# Reshaping a minibinder for a fungal lipid transfer protein

The starting design is a helical minibinder of 77 residues that lays its first and third helices against a phosphatidylglycerol/phosphatidylinositol transfer protein from Boletales. All structures and binding effects described here are computational predictions, with no measurement behind them.

Target sequence: MKFSTLFALPVLATAALAQQILIKSPVAGSKVGEGSKITVEIERPDFQSSSQEVAVVIAMNMCRPTCFPGQSLGHILYNGPFNPQVPNPNPDHLQPFQNFTVQVPPGFMGNSVLTVTHVALIGAGPIAWMEEQNVTLVVL

Starting design: SSEDEENEAIIENLKVSIEALKIKLAAAGNDGKKRRKLRKFIRKTKSYLREAKADKSKARALYEKHYALVEELRRQQ

Modelled complex:
């Protein structure tokens, strides 16, 4: 009687494709002046699934006291189209991104959260995709 | 615990707010009315910080008072 111990390695199924943006700038914990103009860089990594960009909303809220207040966005700094691009030429192999110049709301102070809400249409369906990404800032 | 994290966030936010108010005061120039108001807000915020450090069970109530002060300052810009 021969005992066979053939272990079939499971193939890692990466069937879940998520289209998630990254807030590349400002970085978490950045100190920004109230009322100042800042650049928000939003990267959308290329995914293998087709997508259509719908919009982004960039908002700030003061932490009260938690910095991830869920559904309350606070002050809207941008609401409009999202058209991420790569530089031409692209020697650093950057993912598509777009920079937005926004104003830190006058009168803000202390720990605050910058939230980017992103809406896209994914695949042939299409499936509606909605996500939020956030970063904590310190407003001086 | 999440309450301890919240209390630490409140204390840090009060410290940062004092720094922000001092920057505004330094930038106020010759506006005596604005300078007096900012000094008053700094004193109140420092008092909230001292009370919150002394008794963390009061921290959320003190933060709500601080937040109301920040909103008042914002309305008057």
């Amino acid at each position: 009687m021969k005992f066979s111990t053939l272990f079939a390695l499971p193939v890692l199924a990466t069937a879940a494709l998520a289209q998630q943006i990254l807030i590349k700038s400002p970085v978490a914990g950045s100190k920004v002046g109230e009322g100042s103009k800042i650049t928000v860089e939003i990267e959308r990594p290329d995914f293998q699934s087709s997508s259509q960009e719908v919009a982004v909303v960039i908002a700030m809220n003061m932490c009260r006291p938690t910095c991830f207040p869920g559904q309350s966005l606070g002050h809207i700094l941008y609401n409009g189209p999202f058209n991420p691009q790569v530089p031409n030429p692209n020697p650093d192999h950057l993912q598509p991104f777009q920079n937005f110049t926004v104003q830190v709301p006058p009168g803000f102070m202390g720990n605050s959260v910058l939230t980017v809400t992103h809406v896209a249409l994914i695949g042939a369906g299409p499936i509606a995709w909605m996500e939020e990404q956030n970063v904590t800032l310190v407003v001086l | 615990s999440s309450e301890d994290e919240e209390n630490e966030a409140i204390i840090e936010n009060l410290k940062v707010s004092i720094e922000a108010l001092k920057i505004k005061l330094a930038a106020a120039g010759n506006d005596g009315k604005k300078r007096r108001k900012l000094r008053k807000f700094i004193r109140k915020t420092k008092s909230y910080l001292r009370e919150a450090k002394a008794d963390k069970s009061k921290a959320r109530a003190l933060y709500e008072k601080h937040y109301a002060l920040v909103e008042e300052l914002r309305r008057q810009q």

The binder's first helix runs from the target's Pro65, past Asn111 and Met109, to the strand bearing Val138 and Leu140, and forms a salt bridge with the target's Glu34. The third helix covers the target's Met62 to Pro65 and reaches Gly107. Each step changes binder residues in the working design, the best so far, and is judged against it.

## The middle of the first helix and its neighbors

Step 1 puts alanine in place of Ser17, which rests on the target's Met109, and leucine in place of Ile23, which rests on its Leu140. The variant ranks lower, so the starting design stays. Leu23 keeps its contact and the binder's Asn13 gains a hydrogen bond to the target's Asn111, but Ala17 only grazes Met109. These small shifts do not clearly explain the result.

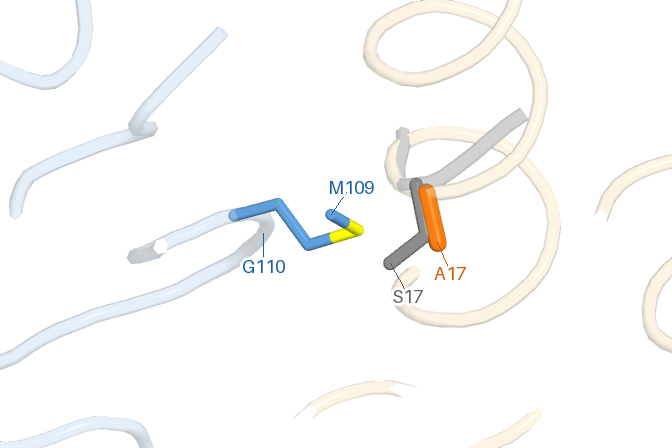
Alanine in place of Ser17 near the target's Met109 and Gly110, with the old side chain gray, the new one orange and target residues blue. In every panel, a dashed line is a polar contact in that particular model; only those that persist from model to model count as bonds in the text.

Step 2 tries tyrosine in place of Glu12, at the fringe of the target's Asn111, and asparagine in place of Tyr67, which lies across its Met62 and Arg64. The pair is predicted to weaken binding and is dropped. The variant cannot be placed reliably on the target, so its contacts are unknown. Short, polar asparagine probably covers less of that patch than a ring does.

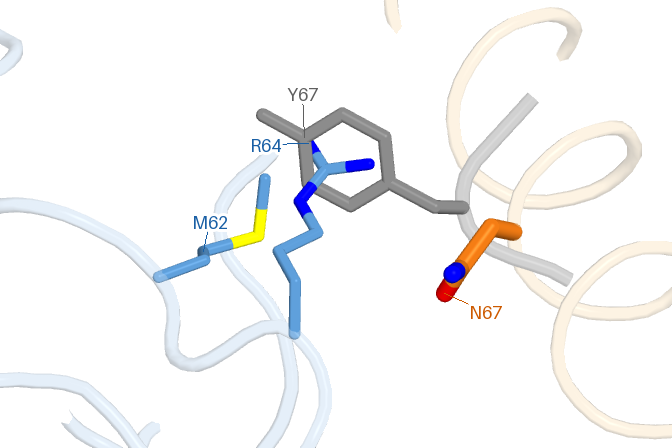
Asparagine in place of Tyr67, with the target's Met62 and Arg64.

In step 3, glutamate goes in place of Val16, which touches the target's Gly110 and Val138, and serine in place of Ala20, which touches its Leu140. Arginine also goes in place of the binder's Glu64, which has no lasting contact. This variant ranks far lower and is discarded, with no dependable binding arrangement. A likely cost is bringing a charge and a hydroxyl against a nonpolar surface, where neither recovers the hydrogen bonds it had with water.

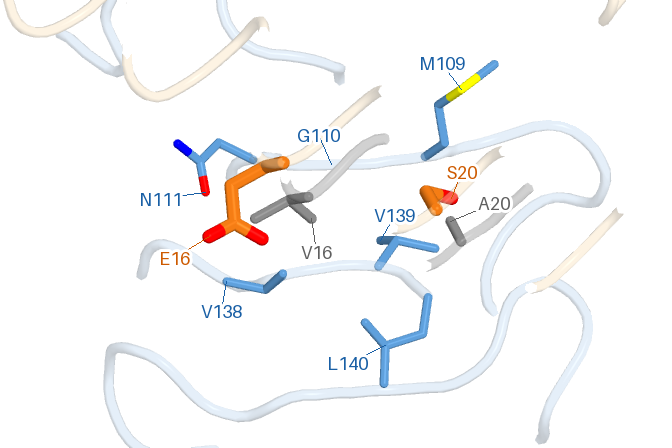
Glutamate in place of Val16 and serine in place of Ala20, near the target's Met109 to Asn111 and Val138 to Leu140.

## The third helix and the target's loops

Step 4 introduces arginine in place of Ala9, which brushes the target's Pro65 and Asn111, and lysine in place of Arg74, which meets its Gly107 and hydrogen bonds to its His75. The combination is computed to be unfavorable and is left behind. Its position on the target is uncertain, though a long arginine might crowd a spot that alanine fits.

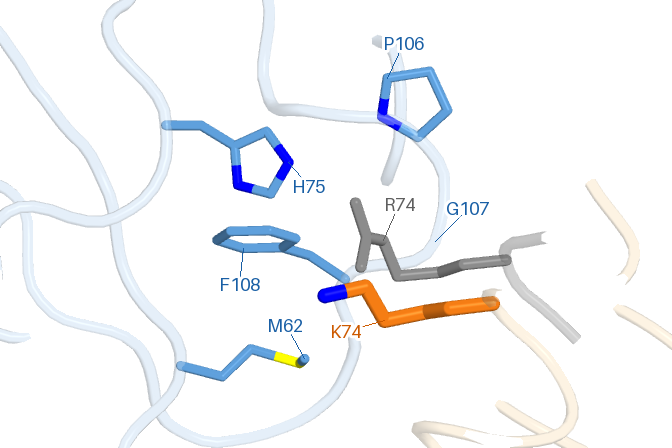
Lysine in place of Arg74, among the target's Met62, His75 and Pro106 to Phe108.

Step 5 combines proline in place of Glu12, beside the target's Asn111, with arginine in place of Tyr67, over its Met62 and Arg64. Binding is predicted to diminish, and neither change is kept. No trustworthy complex emerges, but chemistry suggests two problems: proline disrupts a helix's backbone hydrogen bonds, and arginine brings a positive charge close to the target's own.

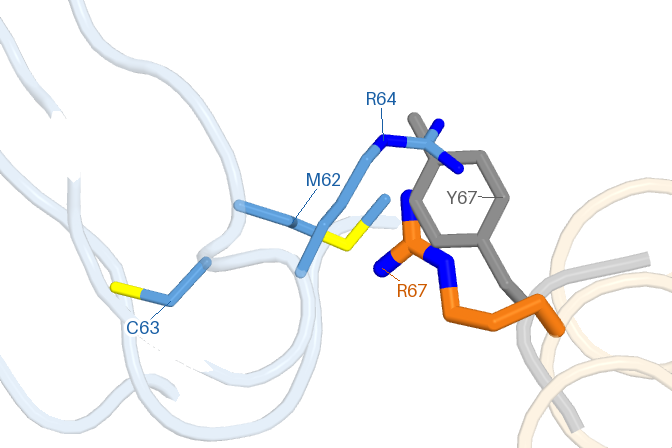
Arginine in place of Tyr67, facing the target's Met62, Cys63 and Arg64.

Step 6 has methionine in place of Glu6, which leans on the target's Pro65, and tyrosine in place of Arg60, which skims its Arg64 and Pro65. It adds lysine in place of Tyr67, the cover for the target's Met62 and Arg64. Together they are predicted to impair binding severely and are set aside. The contacts are unresolved, although another loss of the ring at 67 is a plausible contributor.

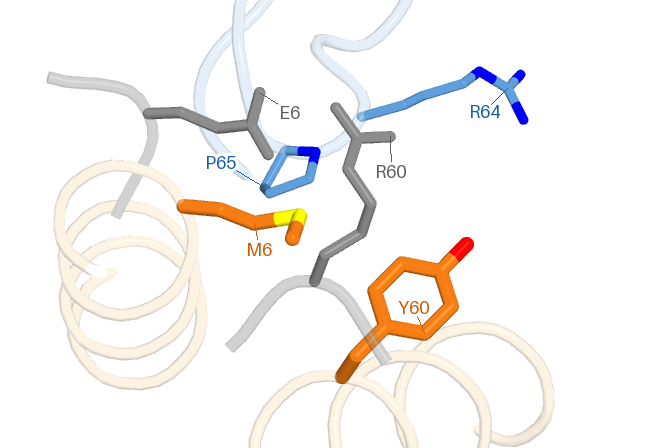
Methionine in place of Glu6 and tyrosine in place of Arg60, beside the target's Arg64 and Pro65.

## Along the first helix, from Leu140 to Pro65

Step 7 places glycine in place of Ala20, against the target's Leu140, and asparagine in place of Gln77, the binder's last residue, which lightly meets the target's Glu34, Pro106 and Gly107. The result ranks lower and is not retained. With no firm placement to inspect, one inference is that alanine's methyl group supplies useful nonpolar contact.

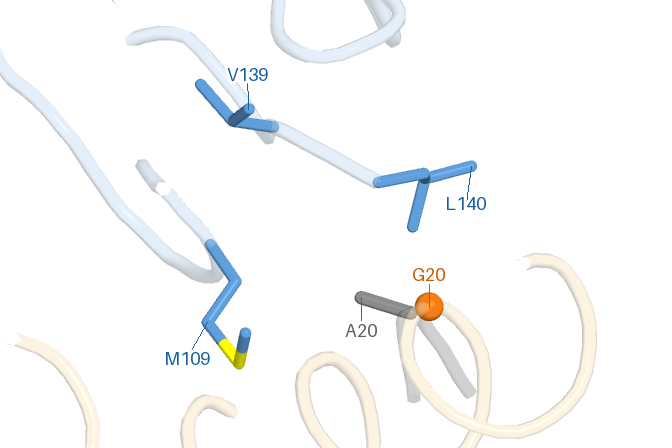
Glycine in place of Ala20, near the target's Met109, Val139 and Leu140.

Step 8 brings tyrosine in place of Asn13, arginine in place of Lys24 and methionine in place of Tyr63. The old residues all make polar links to the target: Asn13 to the backbone of Asn111, Lys24 to Glu34, and Tyr63 to the backbone of Cys63 while lying over Arg64 and Pro65. The set is computed to be strongly unfavorable and is rejected. The binder has no clear placement, perhaps because position 13 lacks room for a ring while position 63 benefits from one.

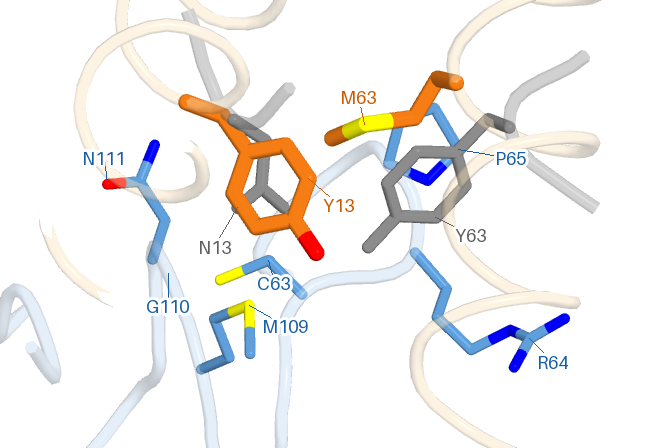
Tyrosine in place of Asn13 and methionine in place of Tyr63, with the target's Cys63 to Pro65 and Met109 to Asn111.

Step 9 uses aspartate in place of both Glu6 and Glu19, which rest on the target's Pro65 and Leu140, respectively. The variant ranks much lower, leaving the working design as it was. Its contacts cannot be assigned. Aspartate preserves the charge, but is one carbon shorter and less suited to helices, so both reach and helix stability may suffer.

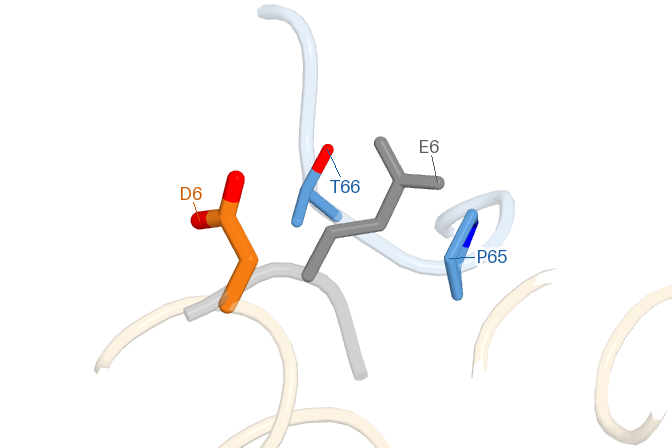
Aspartate in place of Glu6, next to the target's Pro65 and Thr66.

Step 10 pairs valine in place of Ile10, on the target's Pro65, with serine in place of Glu12, which hardly reaches its Asn111. This is predicted to improve binding, and both changes enter the working design. Val10 still meets Pro65, and Ser12 hydrogen bonds to Asn111. The binder's Ala9 now rests on Pro65 too, while its Asn13 bonds to that proline's backbone. The smaller side chains may let the helix settle closer.

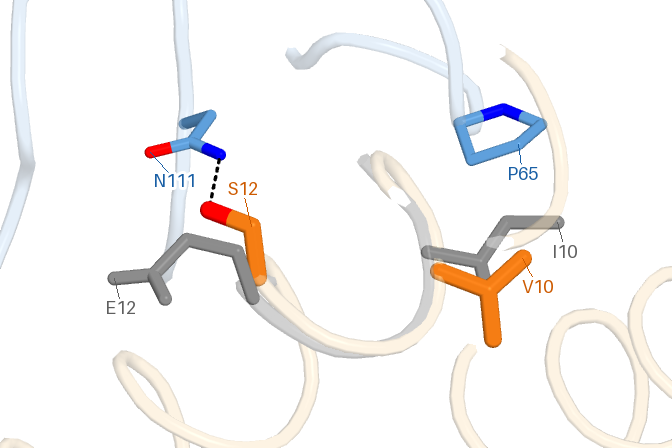
Valine in place of Ile10 and serine in place of Glu12, with the target's Pro65 and Asn111.

## The charged edge and the loop around Arg64

Step 11 tries phenylalanine in place of Glu19, on the target's Leu140, and arginine in place of Lys24, which pairs with its Glu34 and now touches its Met109. Glutamine also goes in place of Tyr67, over the target's Met62 and Arg64. Predicted binding weakens sharply, so none is adopted. No convincing complex forms in the model. Losing the ring at 67 may matter again, and arginine need not reproduce lysine's fit despite sharing its charge.

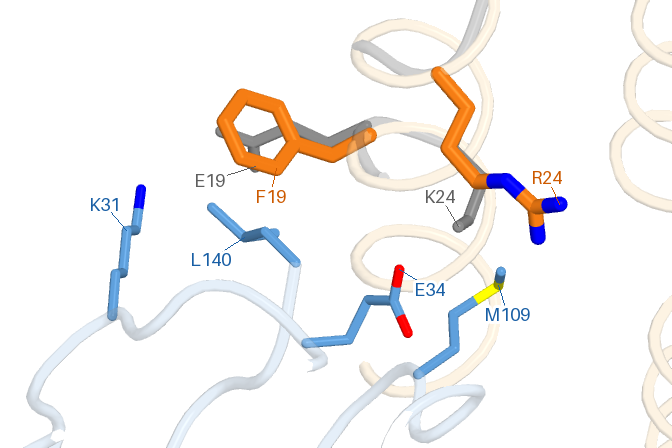
Arginine in place of Lys24 and phenylalanine in place of Glu19, overlaid on the earlier design's pose near the target's Lys31, Glu34, Met109 and Leu140.

Step 12 puts serine in place of Asn13, which bonds to the backbone of the target's Pro65 and Asn111, and glutamate in place of Arg60, at the margin of its Arg64 and Pro65. The pair ranks far lower and is dropped. Ser13 only grazes those partners, Glu60 makes no lasting contact, and the binder's Glu6 leaves Pro65. The lost hydrogen bonds may matter in this arrangement, but the charge reversal at 60 could also be responsible.

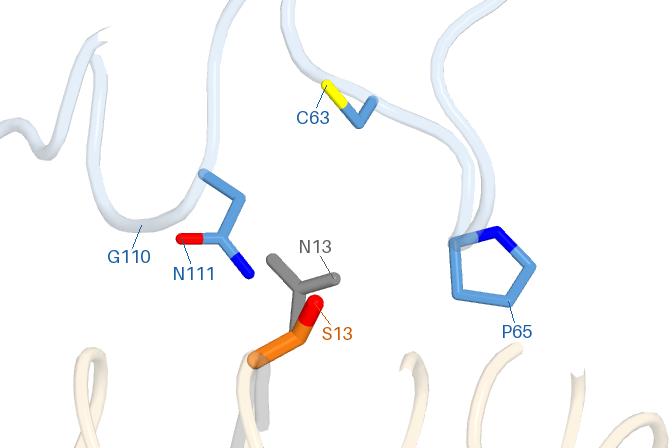
Serine in place of Asn13, near the target's Cys63, Pro65, Gly110 and Asn111.

Step 13 takes leucine in place of Tyr63 and arginine in place of Tyr67. Between them, these tyrosines cover the target's Met62, Arg64 and Pro65 and bond to its Cys63 backbone. The changes are predicted to diminish binding greatly and are not kept. Leu63 retains Pro65, while Arg67 retains Met62 and hydrogen bonds to the backbone of Cys63 and Met109. Neither lies against Arg64, suggesting that the new bonds cannot replace flat rings along that side chain.

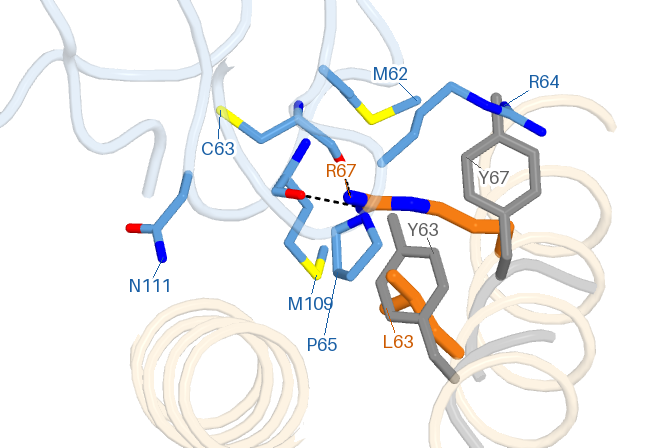
Leucine in place of Tyr63 and arginine in place of Tyr67, with the target's Met62 to Pro65, Met109 and Asn111.

Step 14 sets leucine in place of Lys24, the partner of the target's Glu34, and alanine in place of Val70. Both old residues touch the target's Met109. The outcome is computed to be highly unfavorable, and the working design stands. The variant's placement is unreliable, but leucine cannot form a salt bridge, and alanine probably leaves a gap beside the methionine.

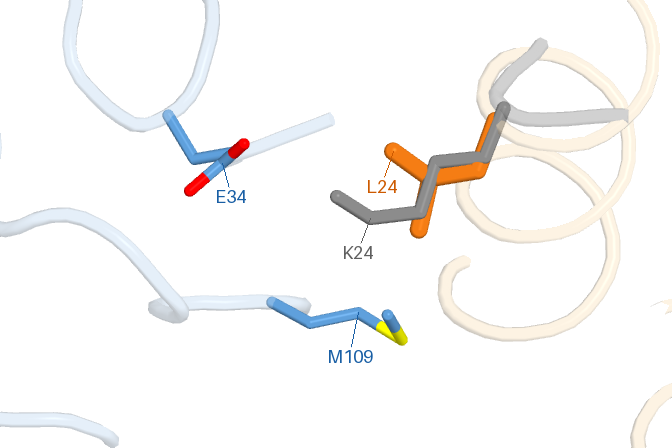
Leucine in place of Lys24, overlaid on the earlier design's pose beside the target's Glu34 and Met109.

## Around Met62 and Met109

Step 15 introduces phenylalanine in place of Tyr63, which covers the target's Arg64 and Pro65 and bonds to its Cys63 backbone. With it comes methionine in place of Arg74, which now rests only on the target's Gly107. The pair is predicted to boost binding and is carried forward. Phe63 loses the hydrogen bond but stays against Arg64 and Pro65, while Met74 touches both Gly107 and the target's Met62. The ring appears to matter more than its hydroxyl, and the added nonpolar contact may supply the gain.

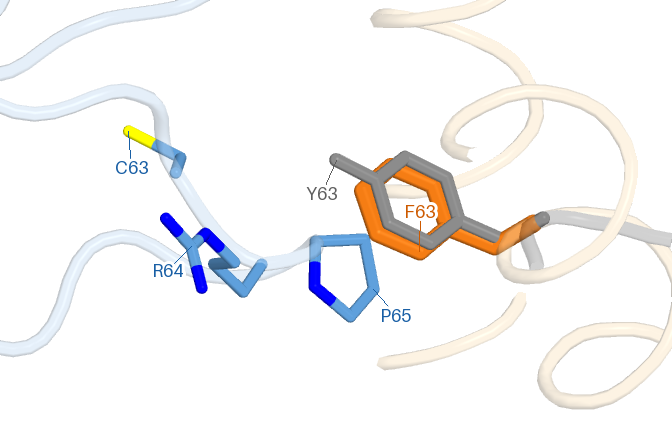
Phenylalanine in place of Tyr63, with the target's Cys63, Arg64 and Pro65.

Step 16 has tyrosine in place of Glu19, on the target's Leu140, and isoleucine in place of Lys24, which meets its Glu34 and Met109. It also has isoleucine in place of Phe63, over the target's Arg64 and Pro65. This variant ranks much lower and is discarded. Its contacts are uncertain, but giving up both a salt bridge and an aromatic face is a likely explanation.

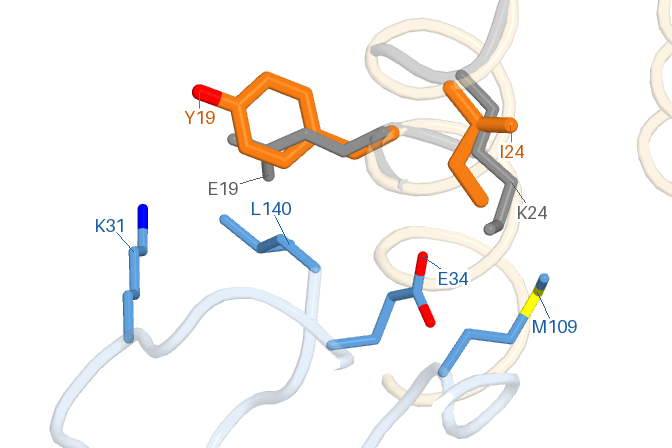
Isoleucine in place of Lys24 and tyrosine in place of Glu19, overlaid on the earlier design's pose near the target's Lys31, Glu34, Met109 and Leu140.

Step 17 puts serine in place of Asn13, which by now only skims the target around Pro65 and Asn111, and glycine in place of Ser17, on its Met109. Tryptophan goes in place of Tyr67, which covers the target's Met62 and Arg64 and now hydrogen bonds to the latter. The trio is predicted to strengthen binding and joins the working design.

Trp67 covers the same residues without the hydrogen bond, Ser13 and Gly17 make only faint contact, and the binder's Glu19 gains a salt bridge with the target's Lys31. The broader ring may fit better, though its share cannot be separated. Serine at 13 may cost less than in step 12 because asparagine's hydrogen bonds had already gone.

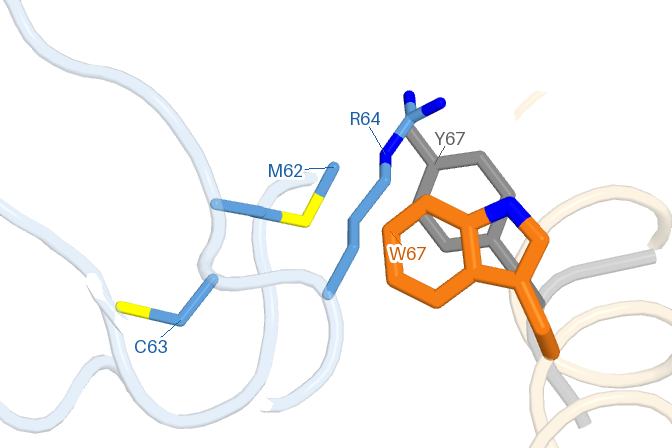
Tryptophan in place of Tyr67, against the target's Met62, Cys63 and Arg64.

## The whole interface

The best design combines steps 10, 15 and 17, carrying Val10, Ser12, Ser13, Gly17, Phe63, Trp67 and Met74. It ranks far higher than the start, and its interface is predicted with confidence.

Final design: SSEDEENEAVISSLKVGIEALKIKLAAAGNDGKKRRKLRKFIRKTKSYLREAKADKSKARALFEKHWALVEELMRQQ

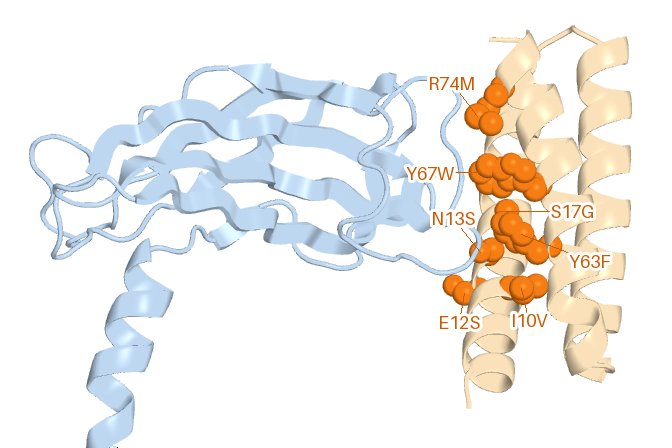
The final complex, with the target pale blue, the binder pale orange and side chains that differ from the start as orange spheres.

Because changes always came in groups, the preferences at single positions remain inferences. The predictions favor aromatic rings at binder positions 63 and 67, spread over the target's Met62, Arg64 and Pro65, with methionine at 74 extending the cover to Gly107. Near the target's Pro65 and Asn111, they favor compact residues: Ala9, Val10 and a hydrogen-bonding Ser12. Small residues at 13 and 17 are accommodated, depending on the accompanying changes.

The binder's Val16, Ala20, Leu21, Ile23 and Val70 supply a nonpolar face for the target's Met109, Val138 and Leu140. At its edge, the predictions favor Glu19 opposite the target's Lys31 and Lys24 opposite its Glu34. They argue against losing either aromatic ring, placing polar groups at 16 and 20, shortening Glu6 and Glu19, putting bulk or proline at 12, and trading the edge charges for hydrophobic side chains.